# Antibody substitutions at the ApaG interface

Target, protein ApaG from Vibrio atlanticus: MDISTPCIKCQVHSKYIEEQSEPSKNRYVFAYIITIKNLSKTTVQLMSRSWLITDSNGKQLTIEGDGVVGQQPVIEANDEYTYTSGTVIETPVGVMQGHYVMTDHKGIDFITEVDPFRLAIPNILN

Starting Fv, with heavy (HC) and light (LC) chains each numbered sequentially: VH: QVQLVQSGAEVKKPGASVKVSCKAFGYTFTDYELHWVRQAPGQGLEWVGWISPYSGNTNYAQKFQGRVTMTRDTSISTAYMELSRLRSDDTAVYYCARLKLFDHDEDIWGQGTMVTVSS VL: DIQMTQSPSSVSASVGDRVTIACRASESISNNLNWYQQRPGKAPQLLIYAASNLESGVPSRFSGSGSGTDFTLTINSLQPEDFATYYCQQSSGGTATFGGGTKLEIK

The two are predicted to dock like this:
Amino acid sequence: MDISTPCIKCQVHSKYIEEQSEPSKNRYVFAYIITIKNLSKTTVQLMSRSWLITDSNGKQLTIEGDGVVGQQPVIEANDEYTYTSGTVIETPVGVMQGHYVMTDHKGIDFITEVDPFRLAIPNILN
Amino acid sequence: QVQLVQSGAEVKKPGASVKVSCKAFGYTFTDYELHWVRQAPGQGLEWVGWISPYSGNTNYAQKFQGRVTMTRDTSISTAYMELSRLRSDDTAVYYCARLKLFDHDEDIWGQGTMVTVSS
Amino acid sequence: DIQMTQSPSSVSASVGDRVTIACRASESISNNLNWYQQRPGKAPQLLIYAASNLESGVPSRFSGSGSGTDFTLTINSLQPEDFATYYCQQSSGGTATFGGGTKLEIK
Repeated sequence: MDISTPCIKCQVHSKYIEEQSEPSKNRYVFAYIITIKNLSKTTVQLMSRSWLITDSNGKQLTIEGDGVVGQQPVIEANDEYTYTSGTVIETPVGVMQGHYVMTDHKGIDFITEVDPFRLAIPNILN
Repeated sequence: QVQLVQSGAEVKKPGASVKVSCKAFGYTFTDYELHWVRQAPGQGLEWVGWISPYSGNTNYAQKFQGRVTMTRDTSISTAYMELSRLRSDDTAVYYCARLKLFDHDEDIWGQGTMVTVSS
Repeated sequence: DIQMTQSPSSVSASVGDRVTIACRASESISNNLNWYQQRPGKAPQLLIYAASNLESGVPSRFSGSGSGTDFTLTINSLQPEDFATYYCQQSSGGTATFGGGTKLEIK
């Protein structure tokens, strides 16, 4: 009996990139490092991603396209894939969320959601 | 298709001003910074500055502070660069561009606008 | 402003050669470094972004490496269409300064 839905977990770490940012001009650059873990018994492949990025003023940026960082990685059972990308927002805090479209070992598409995560400069608490 | 289309060549005298336009097609104009880069004949690329079409915020290279003004009209998806008090060494091709930072960005350049400053 | 120094200013090479072009930043820019190719009369075209990532449609004979202050563009097995001028470009500090360029000429 086949497991019908692959088990994929995404681990996200975001980082403010001070050297590319210009706060006095409302330019805040963030990197996000994403690790996609295939906890399934079978191979999967990442096909595309879709992101919604919302800043504190309510500006929304949608990013869609094939692959990540120019690749559509094949992720073997119990293996993982890590990549880094980033974005520019016009406020010191924003939220990013979205999903990947992936294929299972039978070539059937499925969605892997990525929980919303913050993009925030350090020491925002005060 | 994503495209940046610039205004035509200009000939100016020293002391005058020039205003170059850059119209965006095929994407949401307010989503991305626009940069201006110039290249004098036979010389390298020189960054002039950027504008956020969303907010209107700008950042200029130190060399151009006080002489350059970048603006935009979001209703027609058009950015402008005005350079004042022109000198002969301002003779260059002026490009508008979206410059790539991350994998999902597109690197897009306008066709360039030749500005000639001569007496 | 961050200053970018390219070397050499020109290179003569033959089809099939391996060519290496260097770029140095006046201060650390992490991996915030792009490489462009420019043919005469044309706008620059992106080859490499974030120091080492190949832009879509760029041949695999191009590669980039480095981080911090020292960066390298390498062209393996030079082709006739690769004879052009190459620029590095940094994006640190909210600016986008370019190196002085390297002209690659046929020997």

Every structure and effect described here is a computational prediction rather than a measurement.

## The light chain and CDR-H3

Round 1 applies LC Ser91Tyr to the starting design, the initial reference. This CDR-L3 serine only grazes target Gln20. Predicted affinity is about the same, and the reference stays. The tyrosine rests against Gln20, while HC Asp103 loses its salt bridge to target Arg49; the two changes may cancel, or both may matter little.

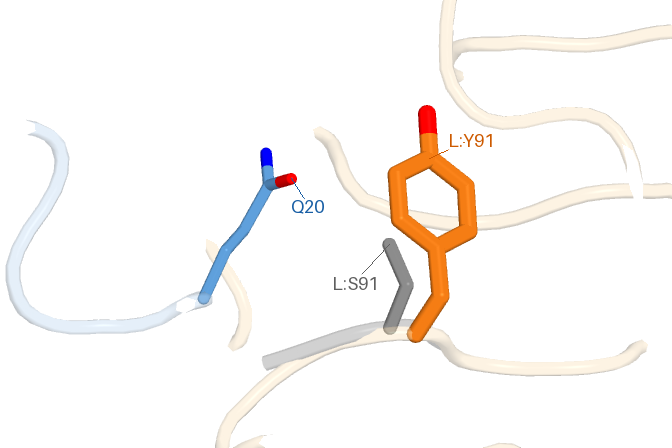
LC Ser91Tyr beside target Gln20, with the old side chain gray, the new one orange and the target blue. Dashes in these pictures mark polar contacts in a single prediction; the discussion ignores those that don't recur across predictions.

Round 2 tries LC Ser91Asn at the same spot beside target Gln20. Again, predicted affinity holds level. Asparagine only skims Gln20, so this polar exchange seems to add nothing.

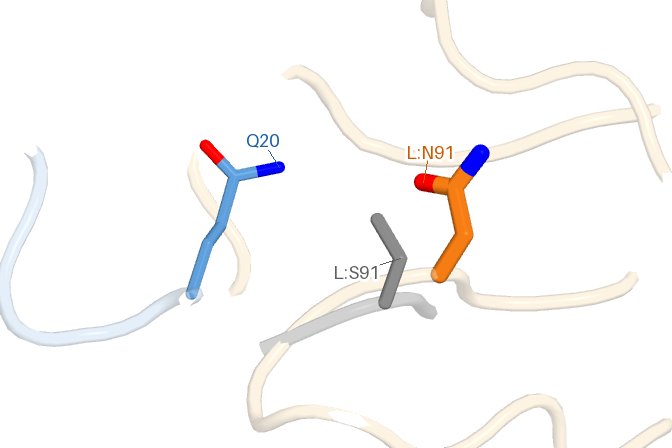
LC Ser91Asn with target Gln20.

Round 3 combines HC Asp31Asn, HC His104Ser and LC Asn32Ser. Asp31 lies against target Leu61, His104 touches target Ile63 and hydrogen-bonds to the target Gly86 backbone, and Asn32 bonds to target Gln20. Predicted affinity is lower. Asn31 adds a bond to the target Thr62 backbone, but Ser104 shifts to target Val69 and Ser85, and Ser32 hardly reaches Gln20. Leaving Ile63 uncovered may contribute, though no substitution is isolated.

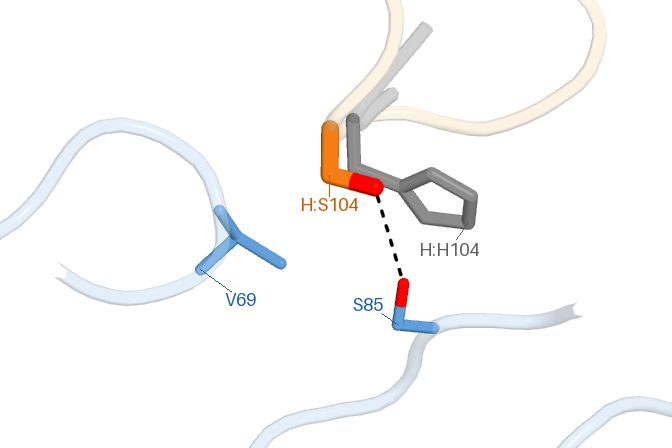
HC His104Ser with target Val69 and Ser85, the old binder laid onto the new pose.

Round 4 makes LC Tyr49Met at a framework position that brushes target Val69. Predicted affinity is essentially unchanged. Methionine finds no lasting contact, and the salt bridge from HC Asp103 to target Arg49 disappears, suggesting that neither the ring nor that bridge is essential.

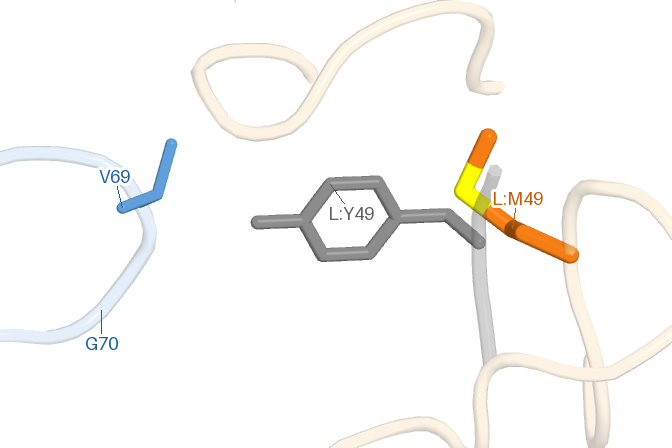
LC Tyr49Met with target Val69 and Gly70.

Round 5 brings together HC Phe102Ser, LC Asn32Thr and LC Ser92Thr. Phe102 covers target Val29, Ser85, Gly86 and Thr87; Asn32 bonds to target Gln20, and Ser92 skims target Glu19 and Gln20. The result is lower predicted affinity. Ser102 retains only a faint touch on Gly86, and Thr32 loses the Gln20 bond, although Thr92 now leans on that residue. A likely cost is the missing aromatic ring, whose flat face suits a strand left open by glycine.

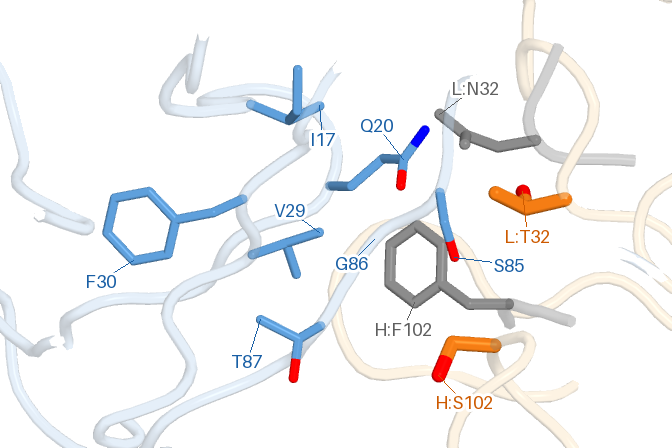
HC Phe102Ser and LC Asn32Thr with target Gln20, Val29, Ser85, Gly86 and Thr87.

Round 6 tests HC His104Asn, LC Ser91Asn and LC Ser92Arg. His104 contacts target Ile63 and Gly86, while both serines sit loosely by target Gln20. Predicted affinity is higher, and all three substitutions enter the reference. Asn104 keeps Ile63 and trades the Gly86 bond for hydrogen bonds to target Tyr32 and Arg49, as HC Asp103 gives up its salt bridge. The new LC residues make little contact, so the likeliest source of the gain is the Asn104 amide, which can both donate and accept hydrogen bonds.

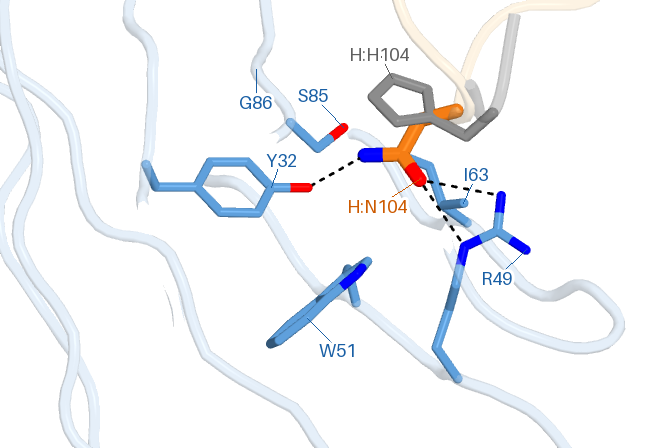
HC His104Asn with target Tyr32, Arg49, Ile63 and Gly86.

## Across the heavy-chain loops

Round 7 makes HC Thr30Trp, HC Thr58Asp and HC Asp103Ser. The threonine backbones bond to target Lys59 and Lys25, respectively, and Asp103 bonds to target Arg49, Val69 and Ser85. Predicted affinity is far lower. Asp58 preserves its backbone bond, but Trp30 loses the Lys59 link. Ser103 still touches Val69, yet exchanges aspartate's hydrogen bonds for a link to the target Thr84 backbone. Both that disrupted network and the bulky tryptophan are plausible causes.

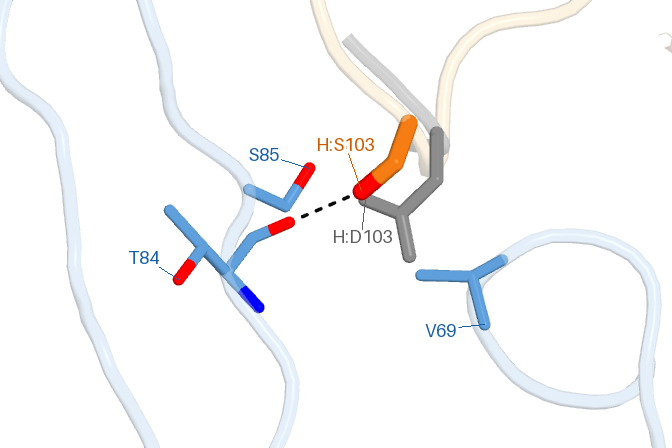
HC Asp103Ser with target Val69, Thr84 and Ser85, the old binder laid onto the new pose.

Round 8 combines HC Phe102Ser, HC Asn104Glu and LC Gly93Asn. Phe102 covers the patch around target Gly86, Asn104 bonds to target Tyr32 and Arg49, and Gly93 lies loosely near target Glu19. This design has far lower predicted affinity. Glu104 forms a salt bridge with Arg49 and bonds to target Tyr32, Trp51 and Ser85, while Ser102 holds only Gly86 and Asn93 stays peripheral. The added polar contacts apparently cannot repay the lost ring, and burying a charge beside HC Asp103 may carry its own cost.

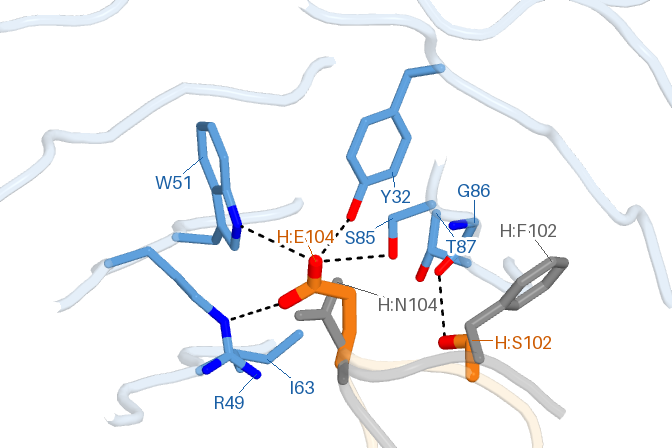
HC Asn104Glu and Phe102Ser with target Tyr32, Arg49, Trp51, Ser85 and Gly86.

Round 9 tries HC Tyr54Ser, HC Phe102Gln and LC Gly93Ser. Tyr54 rests against target Lys59 and Glu90, Phe102 spans target Val29 and the Gly86 strand, and Gly93 skims the area around target Glu19. Predicted affinity is again far lower. The binder has no reliable modelled placement, so contacts cannot explain the result, though removing both aromatic rings plausibly strips away too much packing.

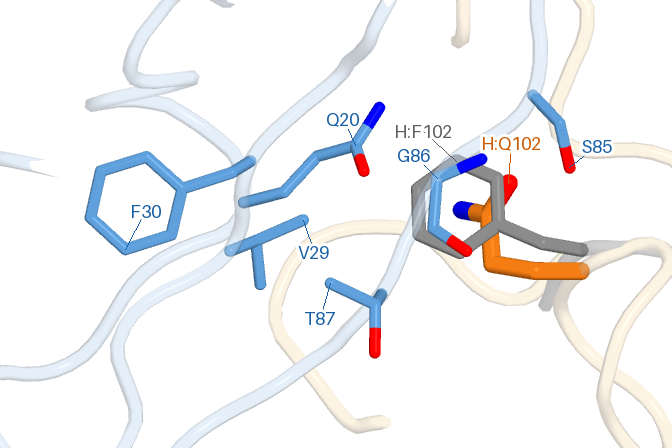
HC Phe102Gln with target Val29, Ser85, Gly86 and Thr87.

## CDR-H1, CDR-H2 and CDR-L1

Round 10 makes HC Asp31Asn, LC Ser30Gly and LC Asn32Ser. Asp31 touches target Leu61, Ser30 has no stable partner, and Asn32 both packs against and bonds to target Gln20. Predicted affinity comes out higher, making this the reference. Asn31 reaches target Lys59 as well as Leu61, Ser32 keeps a Gln20 bond, and Gly30 stays out of contact. HC Asp103 regains its salt bridge to target Arg49. Smaller CDR-L1 residues may let the interface settle differently. Asn31 and Ser32 also appeared in round 3, which casts further suspicion on HC Ser104 there.

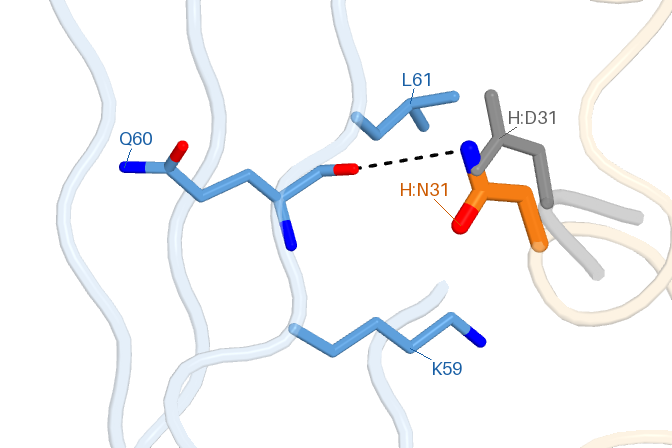
HC Asp31Asn with target Lys59, Gln60 and Leu61.

Round 11 tests HC Thr30Lys, HC Asn31Asp and HC Tyr54Trp. All three old residues contact target Lys59, Thr30 through its backbone. Together the substitutions lower predicted affinity. Lys30 scarcely meets Lys59, Asp31 takes over the backbone bond, and Trp54 keeps tyrosine's partners. Elsewhere, HC Glu33 loses packing against target Arg27, and HC Asp103 loses its salt bridge. Repulsion between the lysines or the larger ring could be responsible.

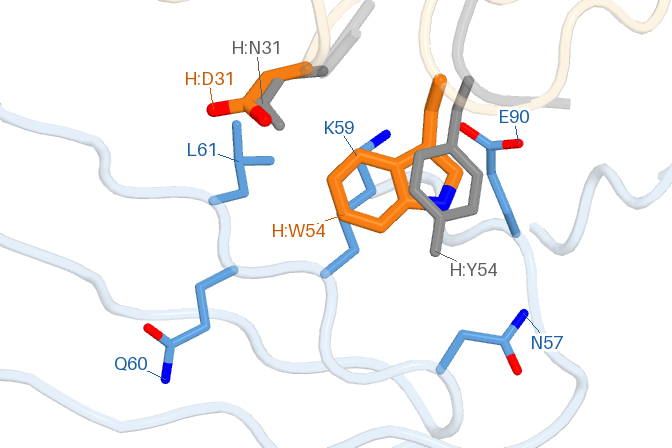
HC Asn31Asp and Tyr54Trp with target Asn57, Lys59, Leu61 and Glu90.

Round 12 isolates HC Asn31Asp, where asparagine touches target Lys59 and Leu61. Predicted affinity hardly moves, and the reference keeps Asn31. Aspartate retains Leu61 and bonds to Lys59 through its backbone. Either residue seems acceptable, which points to the LC substitutions for round 10's gain and to HC Lys30 or Trp54 for round 11's loss.

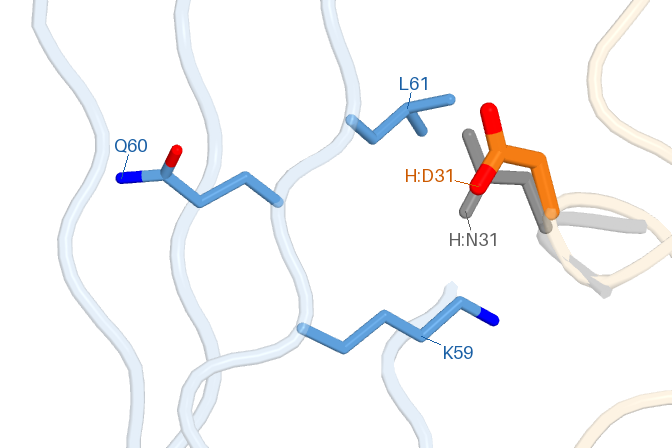
HC Asn31Asp with target Lys59, Gln60 and Leu61.

## CDR-H3 and CDR-L3

Round 13 combines HC Asn104His, LC Asn91Ser and LC Arg92Tyr. Asn104 bonds to target Tyr32 and Arg49, and Asn91 has no steady partner. In this reference, Arg92 lies against target Glu19 and Gln20 and bonds to the Glu19 backbone. Predicted affinity is lower. His104 returns to the target Gly86 backbone, Ser91 remains unengaged, and Tyr92 keeps the packing without the bond. Losing the links to target Tyr32 and Arg49 is a likely cause, mirroring round 6.

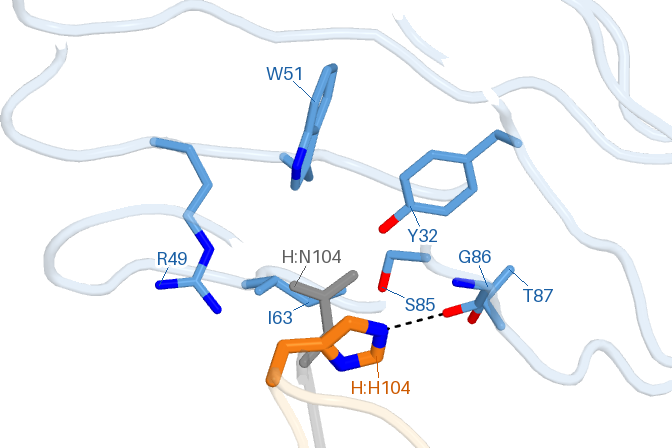
HC Asn104His with target Tyr32, Arg49, Ile63 and Gly86.

Round 14 makes LC Arg92Tyr alone, replacing the arginine against target Glu19 and Gln20. Predicted affinity is slightly higher, and Tyr92 joins the reference. The ring covers the same residues without the backbone bond, perhaps offering a firmer surface than flexible arginine. Round 13's loss therefore probably traces to HC His104, since serine and asparagine at LC 91 were interchangeable in round 2.

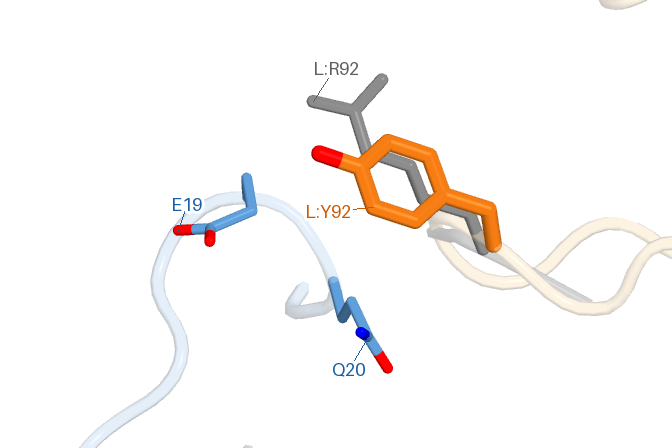
LC Arg92Tyr with target Glu19 and Gln20.

Round 15 tries HC Asn31His, HC Phe102Thr and HC Asn104Ile. Asn31 contacts target Gln60 and Leu61, Phe102 covers the target Gly86 patch, and Asn104 bonds to target Tyr32 and Arg49. Predicted affinity ends up far lower. No dependable binding geometry emerges, so new contacts cannot be assigned. Chemistry suggests a reason: threonine cannot match the ring's area, and the isoleucine side chain cannot form hydrogen bonds.

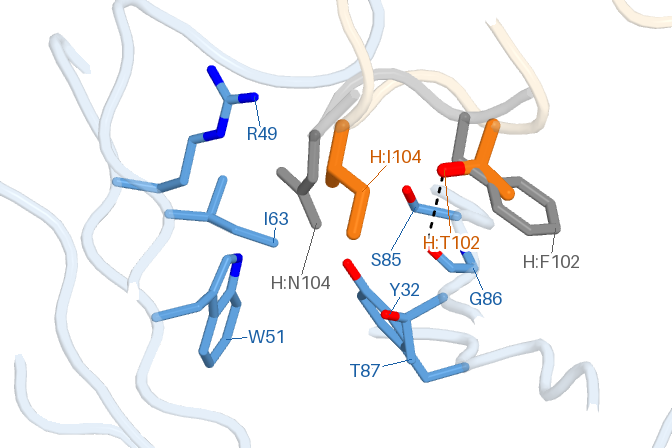
HC Asn104Ile and Phe102Thr with target Tyr32, Arg49, Ile63, Gly86 and Thr87.

## The whole interface

The best design is the round 14 reference, with far higher predicted affinity than the start. It carries HC Asp31Asn and His104Asn, plus LC Ser30Gly, Asn32Ser, Ser91Asn and Ser92Tyr.

Final sequence: VH: QVQLVQSGAEVKKPGASVKVSCKAFGYTFTNYELHWVRQAPGQGLEWVGWISPYSGNTNYAQKFQGRVTMTRDTSISTAYMELSRLRSDDTAVYYCARLKLFDNDEDIWGQGTMVTVSS VL: DIQMTQSPSSVSASVGDRVTIACRASESIGNSLNWYQQRPGKAPQLLIYAASNLESGVPSRFSGSGSGTDFTLTINSLQPEDFATYYCQQNYGGTATFGGGTKLEIK

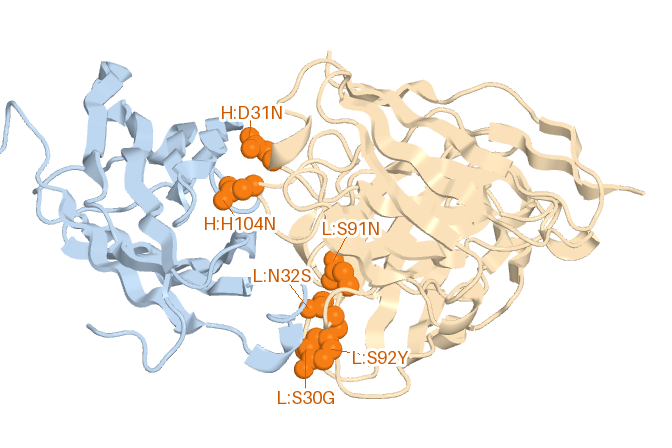
The final complex, with the target pale blue, the binder pale orange and side chains that differ from the start as orange spheres.

The predictions favor a CDR-H3 that pairs aromatic packing with compact polar side chains. HC Phe102 covers target Val29 and the Ser85–Thr87 strand, HC Asp103 engages target Arg49, Val69 and Ser85, and HC Asn104 links target Tyr32 and Arg49 while touching Ile63. Every design replacing one of these has lower predicted affinity, although each also carries other substitutions.

Around that core, the predictions slightly favor tyrosine over arginine at LC 92, against target Glu19 and Gln20, and probably favor small residues at LC 30 and 32. HC 31 accepts asparagine or aspartate, and LC 49 and 91 tolerate the substitutions tried. The salt bridge from HC Glu33 to target Arg27 and the CDR-H2 contacts with target Lys25 and Glu90 remain in the final model, though their contribution is not isolated.

The predictions argue against small or polar residues at HC 102 and, less certainly, against large residues at HC 30 or replacing HC Tyr54. They also caution against trading aromatic packing for extra hydrogen bonds and salt bridges.